User: One arginine on a helix of the molybdopterin synthase catalytic subunit meets both acidic and aromatic side chains of my nanobody. How does the rest fit?

Target: MSVELVNGPFDPWARLARAQANLTSQTQCGACAVFVGSMRDFNEGDAVNDMTLEHYPGMTERALSRIVAEAEERWPLGEALIAHRVGPITPGESIVLTAVWSAHREAAFAACRYLIEELKHRAPFWKKETLTAGGTRWVTRNTPAGDGTDQSAGASS

Starting nanobody: QVQLQESGGGLVQPGGSLRLSCAASGFTSDDYFDSWVRQAPEKGLEWVSTINEDGSEIYYKDSVKGRFTVSRDNAKNTLYLQMNSLKPEDAAQYYCARLYWEERGGRVSAKVLRGQGTQVTVSS

Here is the predicted structure of the unmutated complex.
Amino acid sequence: MSVELVNGPFDPWARLARAQANLTSQTQCGACAVFVGSMRDFNEGDAVNDMTLEHYPGMTERALSRIVAEAEERWPLGEALIAHRVGPITPGESIVLTAVWSAHREAAFAACRYLIEELKHRAPFWKKETLTAGGTRWVTRNTPAGDGTDQSAGASS
Amino acid sequence: QVQLQESGGGLVQPGGSLRLSCAASGFTSDDYFDSWVRQAPEKGLEWVSTINEDGSEIYYKDSVKGRFTVSRDNAKNTLYLQMNSLKPEDAAQYYCARLYWEERGGRVSAKVLRGQGTQVTVSS
Repeated sequence: MSVELVNGPFDPWARLARAQANLTSQTQCGACAVFVGSMRDFNEGDAVNDMTLEHYPGMTERALSRIVAEAEERWPLGEALIAHRVGPITPGESIVLTAVWSAHREAAFAACRYLIEELKHRAPFWKKETLTAGGTRWVTRNTPAGDGTDQSAGASS
Repeated sequence: QVQLQESGGGLVQPGGSLRLSCAASGFTSDDYFDSWVRQAPEKGLEWVSTINEDGSEIYYKDSVKGRFTVSRDNAKNTLYLQMNSLKPEDAAQYYCARLYWEERGGRVSAKVLRGQGTQVTVSS
């Protein structure tokens, strides 16, 4: 119970409630840290109607699972979760949920931050945005939260 | 030295078939996926199909399921895409892409290498 890709409408609060109800270590997790990312109606200076998130099935799941495993190695966690939407998304809709349960808040915050920052830089998503002014834009760079690493495709030379 | 080279594109009528090939060389990883992606003129890059290194995991875009078959021949280091029942909306530049792991400073990331592509044109 750690990585899920969701095709279609996504309710992060319901998903979080299910994860908490199914905790196998219901014991002594005194902390849960959660991040929910949502689609904005504005990107790169333009009003945006829609976007479509593409990814590489198989590889995306493995990249996300590696990130979760790394967090579980670095911090004493009870449970960790990434749920990420793919496909068509409209403004205001949720894109990503990361959640971590741990005994104490320091590990919860650190690991939850790790999950979202690493997936933004290391998972092979790319975007197609449909602009309010018309036209379509492919965006290969995630909106930075302080790190400008992108997920561009390479070409052989 | 790491290279991907596509071939097998061409002009075909609706309902026709083509087989694309992608020759790979210079790779040393044994944990990777190969994909076919495509781009029509003035459109974004669209994922088509993925196969892992030994063929045990295969994925297709819904609109090509039942018409396209991805396969590989590891003795020849070659990836294939058999495209049957071609439609006008399948016309595009087709690229093979290898998704592999790159370690930098203790961090492992999924990286994508894409070839130069081969053109598929579907017209009557």

Model: All structures and outcomes here come from computation, not experiment. Numbering is sequential along each chain, without an antibody scheme.

That arginine, Arg62, forms salt bridges with binder Asp31 and Glu57 and rests against binder Phe33. Nearby, binder Ser35 and Leu99 meet target Tyr56, while Arg107 in the CDR3 loop pairs with target Glu118.

User: In the binder's CDR3, take Tyr100 to Phe, Trp101 to Gln and Val108 to Asp. Is predicted binding increased, decreased or unchanged?

Model: Increased, making this mutant the running best. Trp101 lay across target Met59, Arg62, Ala63 and Arg66; Gln instead hydrogen-bonds to the backbone of target Arg122. Asp108 sits closer to that arginine than Val did, plausibly helped by its negative charge, while position 100 still only grazes target Met59. Binder Thr50 and Arg107 gain hydrogen bonds to the target's Pro57 backbone and His121, respectively. No single change can take the credit.

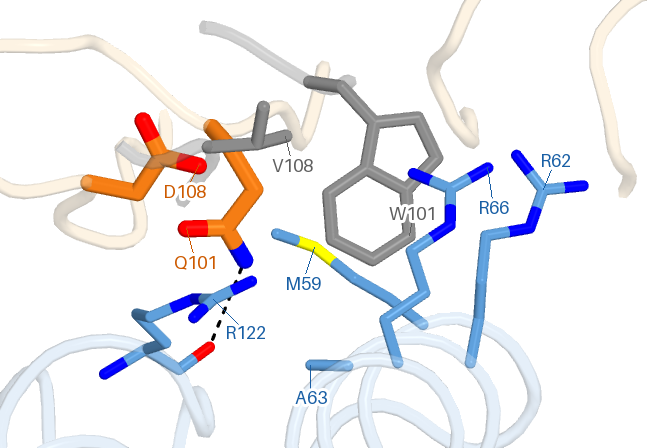
Trp101 to Gln and Val108 to Asp, with old side chains gray, new ones orange, and target residues including Met59 and Arg122 blue. Throughout, dashed lines are the polar contacts of just the one model drawn; the text follows the consensus of the predictions, so the two can differ.

User: Would Ser109 to His tighten or loosen the modelled grip?

Model: Tighten it, so His109 joins the running best. This CDR3 serine only brushed target His121 and Arg122. With a shift in pose, the larger ring lies against His121, probably providing more contact surface.

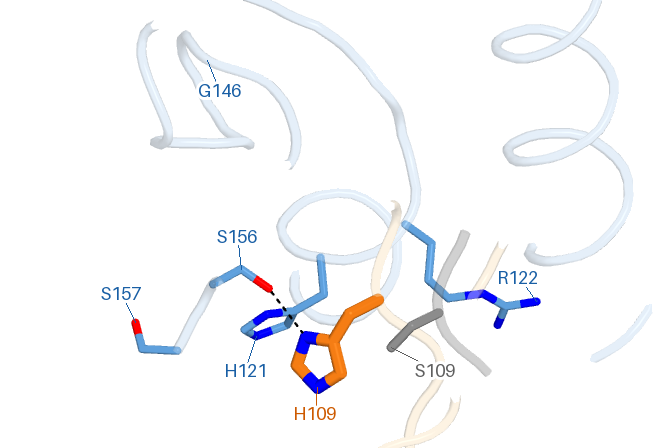
Ser109 to His beside target His121 and Arg122.

User: Is Arg107 to Thr expected to enhance or reduce affinity?

Model: Expected to reduce it sharply. Arg107 had a salt bridge to target Glu118 and a hydrogen bond to target His121, and the mutant cannot be placed reliably. Threonine presumably lacks the necessary reach and charge.

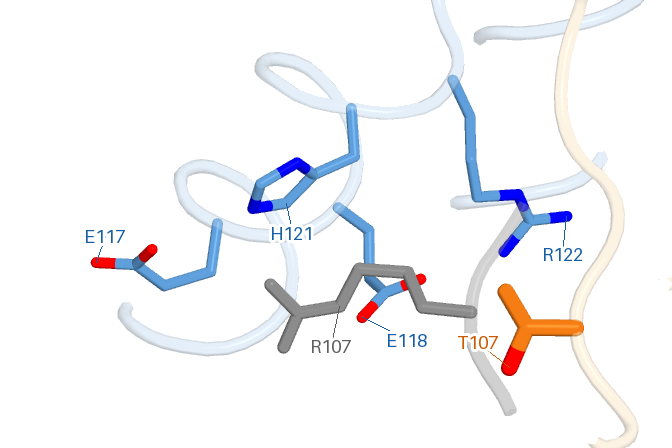
Arg107 to Thr near target Glu118 and His121.

User: How would you classify Ala110 to Met, Lys111 to Gly and Val112 to Ile, all in CDR3?

Model: Predicted binding is greatly decreased. Position 110 loses its backbone hydrogen bond with target His121, and position 112 leaves target Tyr56 for Thr140. Binder Gln101 also loses its hydrogen bond. Position 111 has no lasting contact either way, though glycine's flexibility could combine with its bulkier neighbours to unsettle the loop.

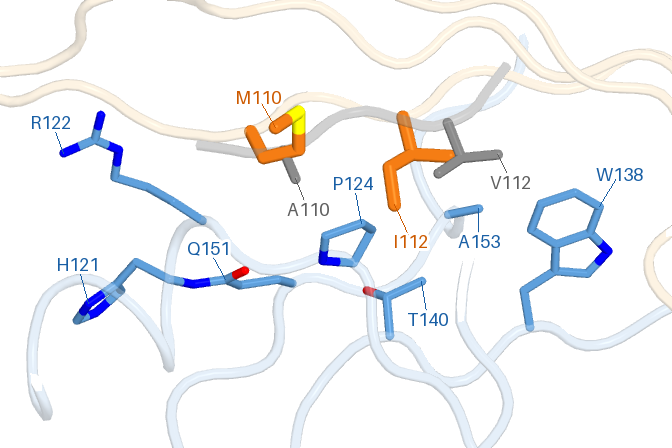
Ala110 to Met and Val112 to Ile near target His121, Arg122 and Thr140.

User: Would Ser35 to Asp, Leu99 to Phe and Arg107 to Gly tighten or loosen the grip?

Model: Loosen it greatly, by prediction. Ser35 in CDR1 and Leu99 in CDR3 both touched target Tyr56, and now no dependable complex emerges. Losing the Arg107 salt bridge is a likely contributor, but the other changes may hurt too.

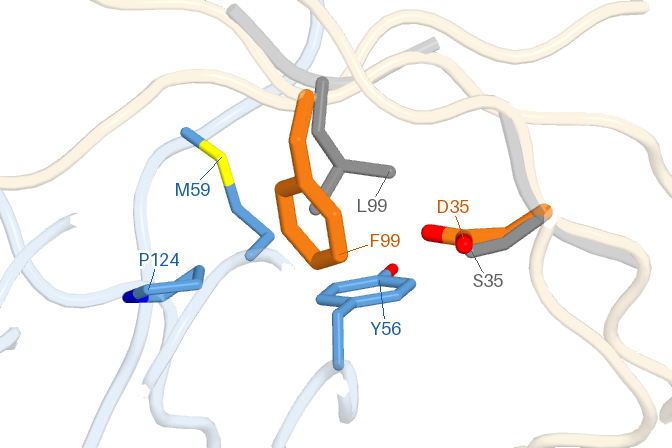
Leu99 to Phe and Ser35 to Asp, overlaid on the earlier pose, with target Tyr56, Met59 and Pro124.

User: Should Ser35 to Pro, Asp108 to Pro and Leu113 to Met enhance or reduce affinity?

Model: A large reduction is expected. The prolines keep their predecessors' contacts with target Tyr56 and Arg122, and position 113 stays off the interface. However, the pose moves, separating binder Phe33 from target Gly58 and binder Gln101 from target Met59. Proline's restricted backbone may distort the binding surface.

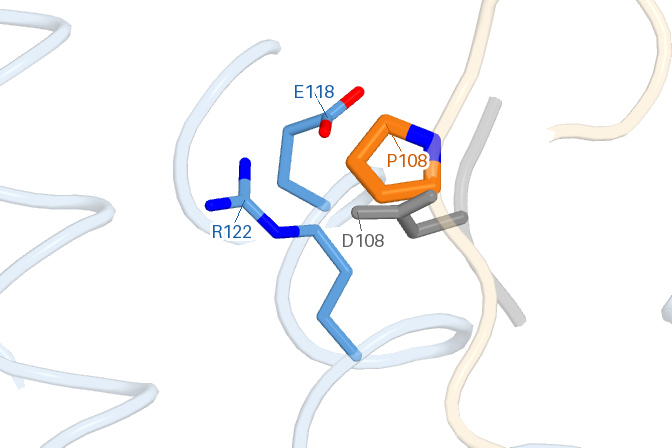
Asp108 to Pro near target Glu118 and Arg122.

User: Classify the effect of Phe33 to Tyr, Glu57 to Pro and Leu99 to Ile.

Model: Computed binding is much decreased. Tyr33 and Ile99 keep the same partners in a shifted pose, but the proline in CDR2 removes Glu57's salt bridge to target Arg62. That is the visible loss, although its effect is not isolated.

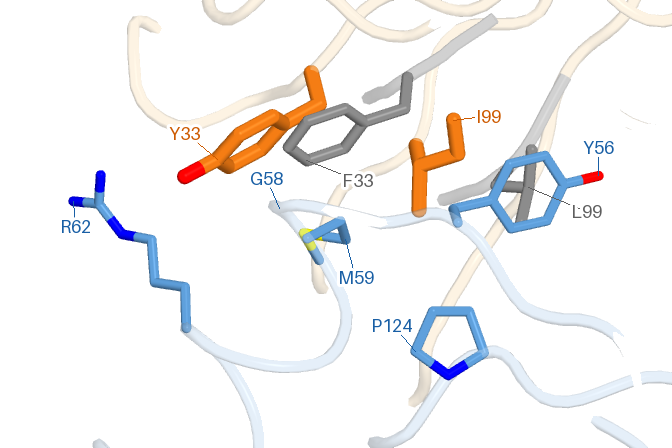
Phe33 to Tyr and Leu99 to Ile with target Tyr56, Met59 and Arg62.

User: Would Phe33 to Leu, Gln101 to Glu and Ala110 to Gly make the predicted grip tighter or looser?

Model: Looser. Leu33 retains Phe's partners, while Glu101 leaves target Met59 and Arg122 for a salt bridge with Arg66. Both Gly110 and binder Arg107 lack the earlier hydrogen bonds to target His121. The new charge pair apparently does not compensate.

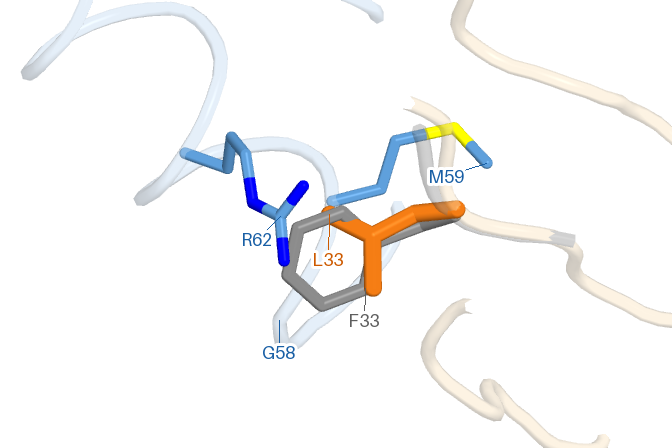
Phe33 to Leu by target Gly58, Met59 and Arg62, with the old binder overlaid on the new pose.

User: Are Thr50 to Gly, Leu99 to Tyr and Asp108 to Asn together affinity-enhancing or affinity-reducing?

Model: Expected to be reducing. Leu99 nestled among target Tyr56, Met59 and Pro124; Tyr keeps Met59 but otherwise reaches target Ala63 and the Arg122 backbone, which binder Gln101 releases. Asn108 trades target Arg122 for a hydrogen bond to Glu70, and Gly50 loses a faint contact with target Pro57. The larger ring may force this rearrangement.

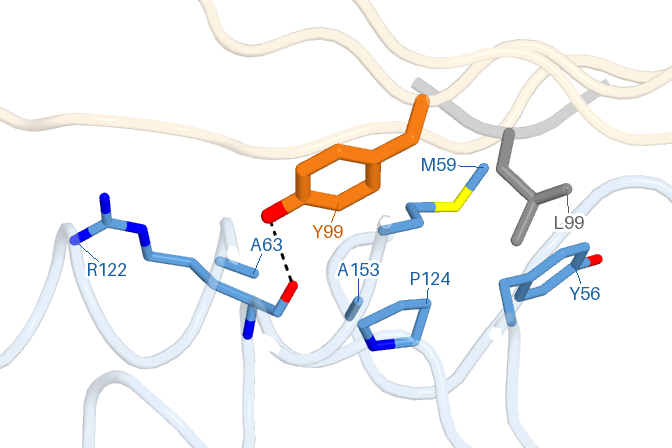
Leu99 to Tyr among target Tyr56, Met59, Ala63 and Arg122.

User: With Leu99 to Phe alone, is binding increased, decreased or unchanged?

Model: Predicted to be strongly decreased, with no trustworthy placement on the target. The space among target Tyr56, Met59 and Pro124 seems to suit leucine's shape better than an aromatic ring, consistent with the earlier Phe and Tyr mutants.

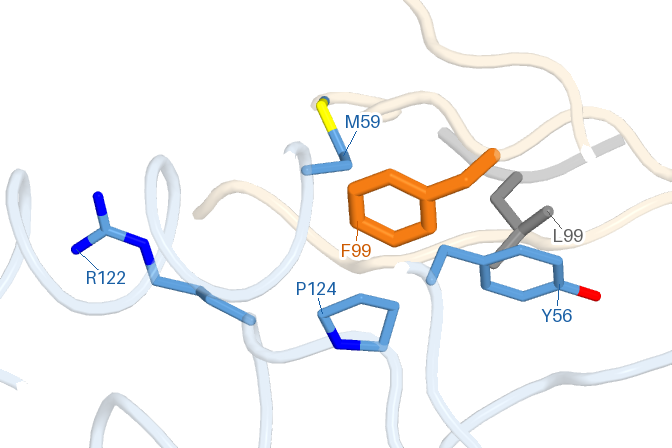
Leu99 to Phe among target Tyr56, Met59 and Pro124.

User: Would Arg104 to Lys tighten or loosen the modelled hold?

Model: Neither, likely, so the running best keeps Arg104. Both side chains are positive, and neither engages the target consistently from this part of CDR3.

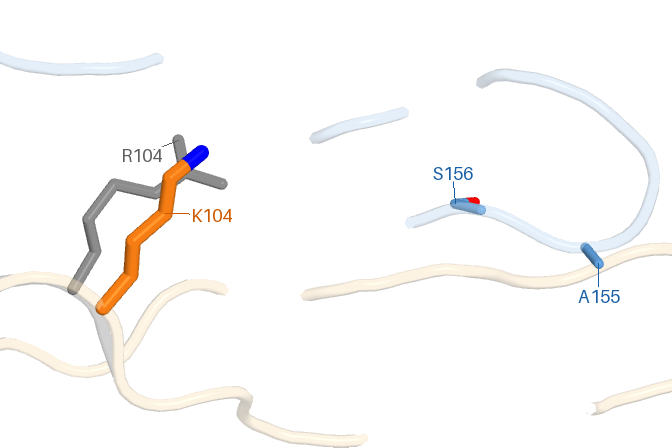
Arg104 to Lys with target Ala155 and Ser156.

User: Would you expect Glu53 to Asp, Arg107 to Asn and Val112 to Ile to enhance or reduce affinity?

Model: The prediction is a steep reduction. Glu53 skimmed target Arg62 and Val112 leaned on target Tyr56, but the mutant's position is too uncertain to assign contacts. Like Thr and Gly, Asn at 107 cannot form the salt bridge to target Glu118, a plausible common cause.

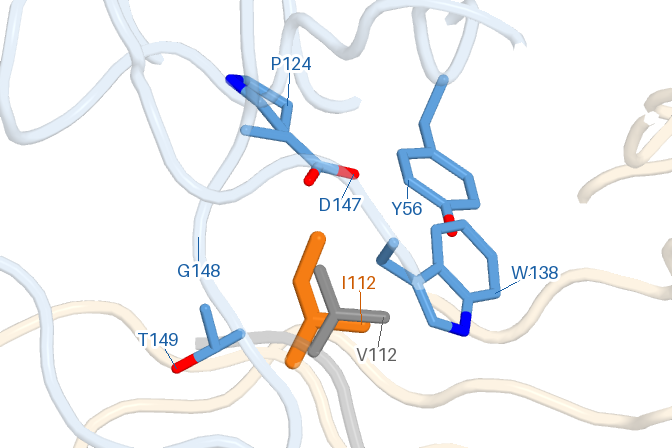
Val112 to Ile, overlaid on the earlier pose, near target Tyr56, Pro124 and Trp138.

User: Classify Asp31 to Tyr with Lys111 to His.

Model: Predicted binding is heavily decreased, and no convincing arrangement remains. In the running best, Asp31 in CDR1 pairs with target Arg62 and Arg66, whereas Lys111 has no regular partner. Removing the acid is therefore the likelier explanation.

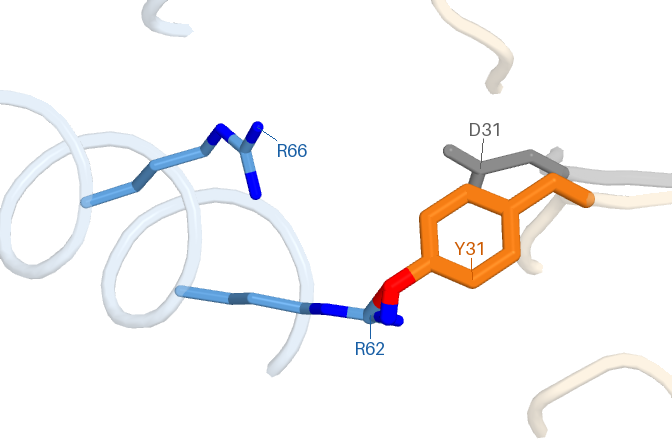
Asp31 to Tyr beside target Arg62 and Arg66.

User: Would Gln101 to Trp and Ala110 to Ser tighten or loosen the grip?

Model: Tighten it in the model, and both enter the running best. As the pose adjusts, Trp101 keeps Gln's contacts with target Met59 and Arg122, including the backbone hydrogen bond, and adds target Arg62 and Ala63. Ser110 preserves alanine's contacts, including its backbone bond with target His121.

An indole offers both a broad surface and a hydrogen-bond donor, which may explain the gain. Trp101 lacked that bond in the starting nanobody, so its value may depend on the surrounding loop. Neither change is tested alone.

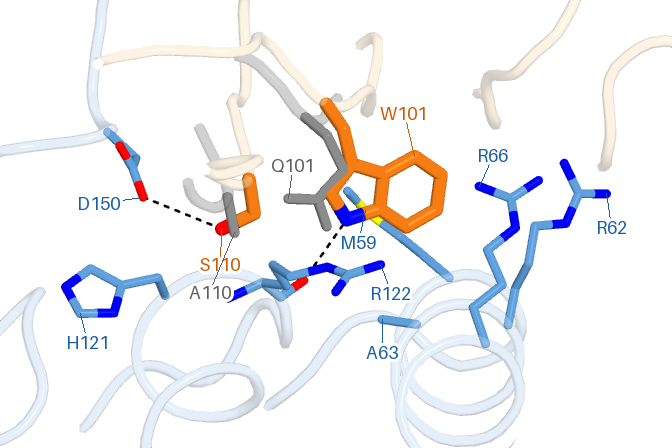
Gln101 to Trp and Ala110 to Ser with target Met59, Arg62, His121 and Arg122.

User: Are Phe33 to His, Ser35 to Trp and His109 to Leu expected to enhance or reduce affinity?

Model: Expected to reduce it severely. Phe33 covered target Gly58, Met59 and Arg62, Ser35 met target Tyr56, and His109 met target His121. The mutant has no reliable fit. Crowding by Trp35 is plausible, but the causes cannot be separated.

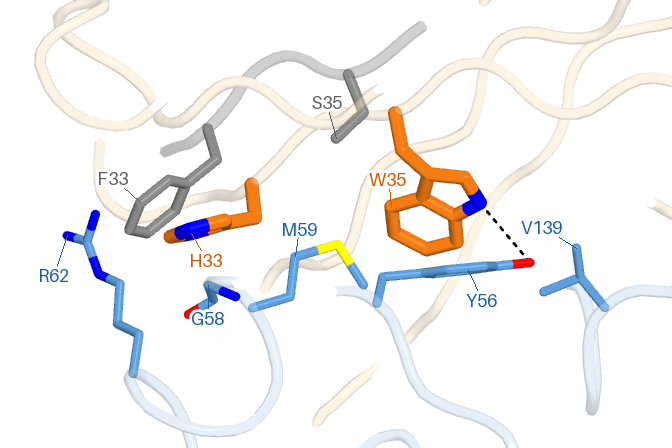
Phe33 to His and Ser35 to Trp near target Tyr56, Met59 and Arg62.

User: Does Asn52 to Leu leave predicted binding increased, decreased or unchanged?

Model: Greatly decreased. Leucine in CDR2 presses against target Arg62, which Asn only grazed, but the pose shifts. Binder Asp31 loses its salt bridge to that arginine, and binder Phe33 and Tyr59 lose target Gly58 and Pro57, respectively. The added hydrophobic contact appears to displace more useful ones.

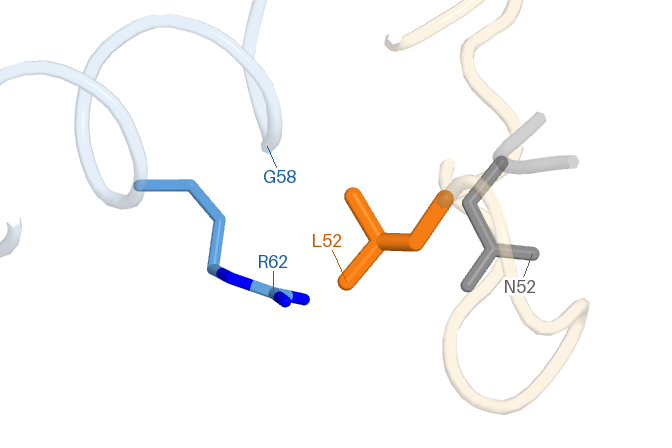
Asn52 to Leu beside target Gly58 and Arg62.

User: Which design is best overall?

Model: The one carrying Tyr100 to Phe, Val108 to Asp, Ser109 to His and Ala110 to Ser, with Trp101 restored. It is predicted to bind far better than the start, with a confidently modelled interface.

Final nanobody: QVQLQESGGGLVQPGGSLRLSCAASGFTSDDYFDSWVRQAPEKGLEWVSTINEDGSEIYYKDSVKGRFTVSRDNAKNTLYLQMNSLKPEDAAQYYCARLFWEERGGRDHSKVLRGQGTQVTVSS

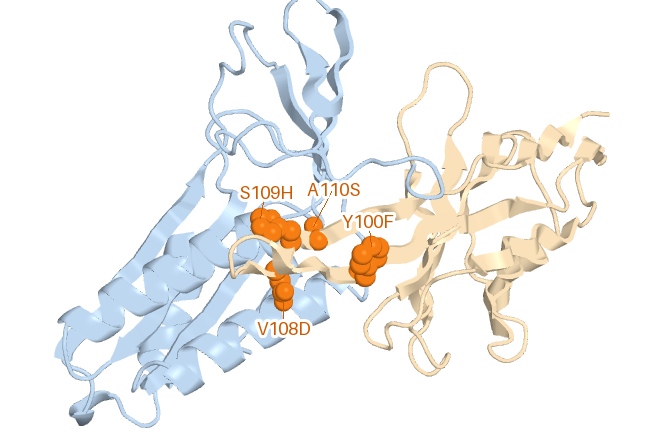
The final complex, with the target pale blue, the binder pale orange and side chains differing from the start as orange spheres.

User: What does this target want from a binder?

Model: The predictions favor complementary charges around a closely fitted hydrophobic patch. Binder acids at 31, 53 and 57 surround target Arg62, while binder Arg107 reaches target Glu118 and His121. Binder Phe33, Leu99 and Trp101 cover target Met59, and binder Ser35, Trp47 and Val112 meet target Tyr56.

Against target His121 and Arg122, they favor Asp at binder position 108, His at 109, and a small residue at 110 that keeps the backbone hydrogen bond.

Single changes argue most clearly against shortening binder Arg107 to a neutral residue, putting an aromatic ring at 99 or placing leucine at 52. Combined changes suggest, less certainly, keeping the acids at 31 and 57 and avoiding proline or extra bulk at 35.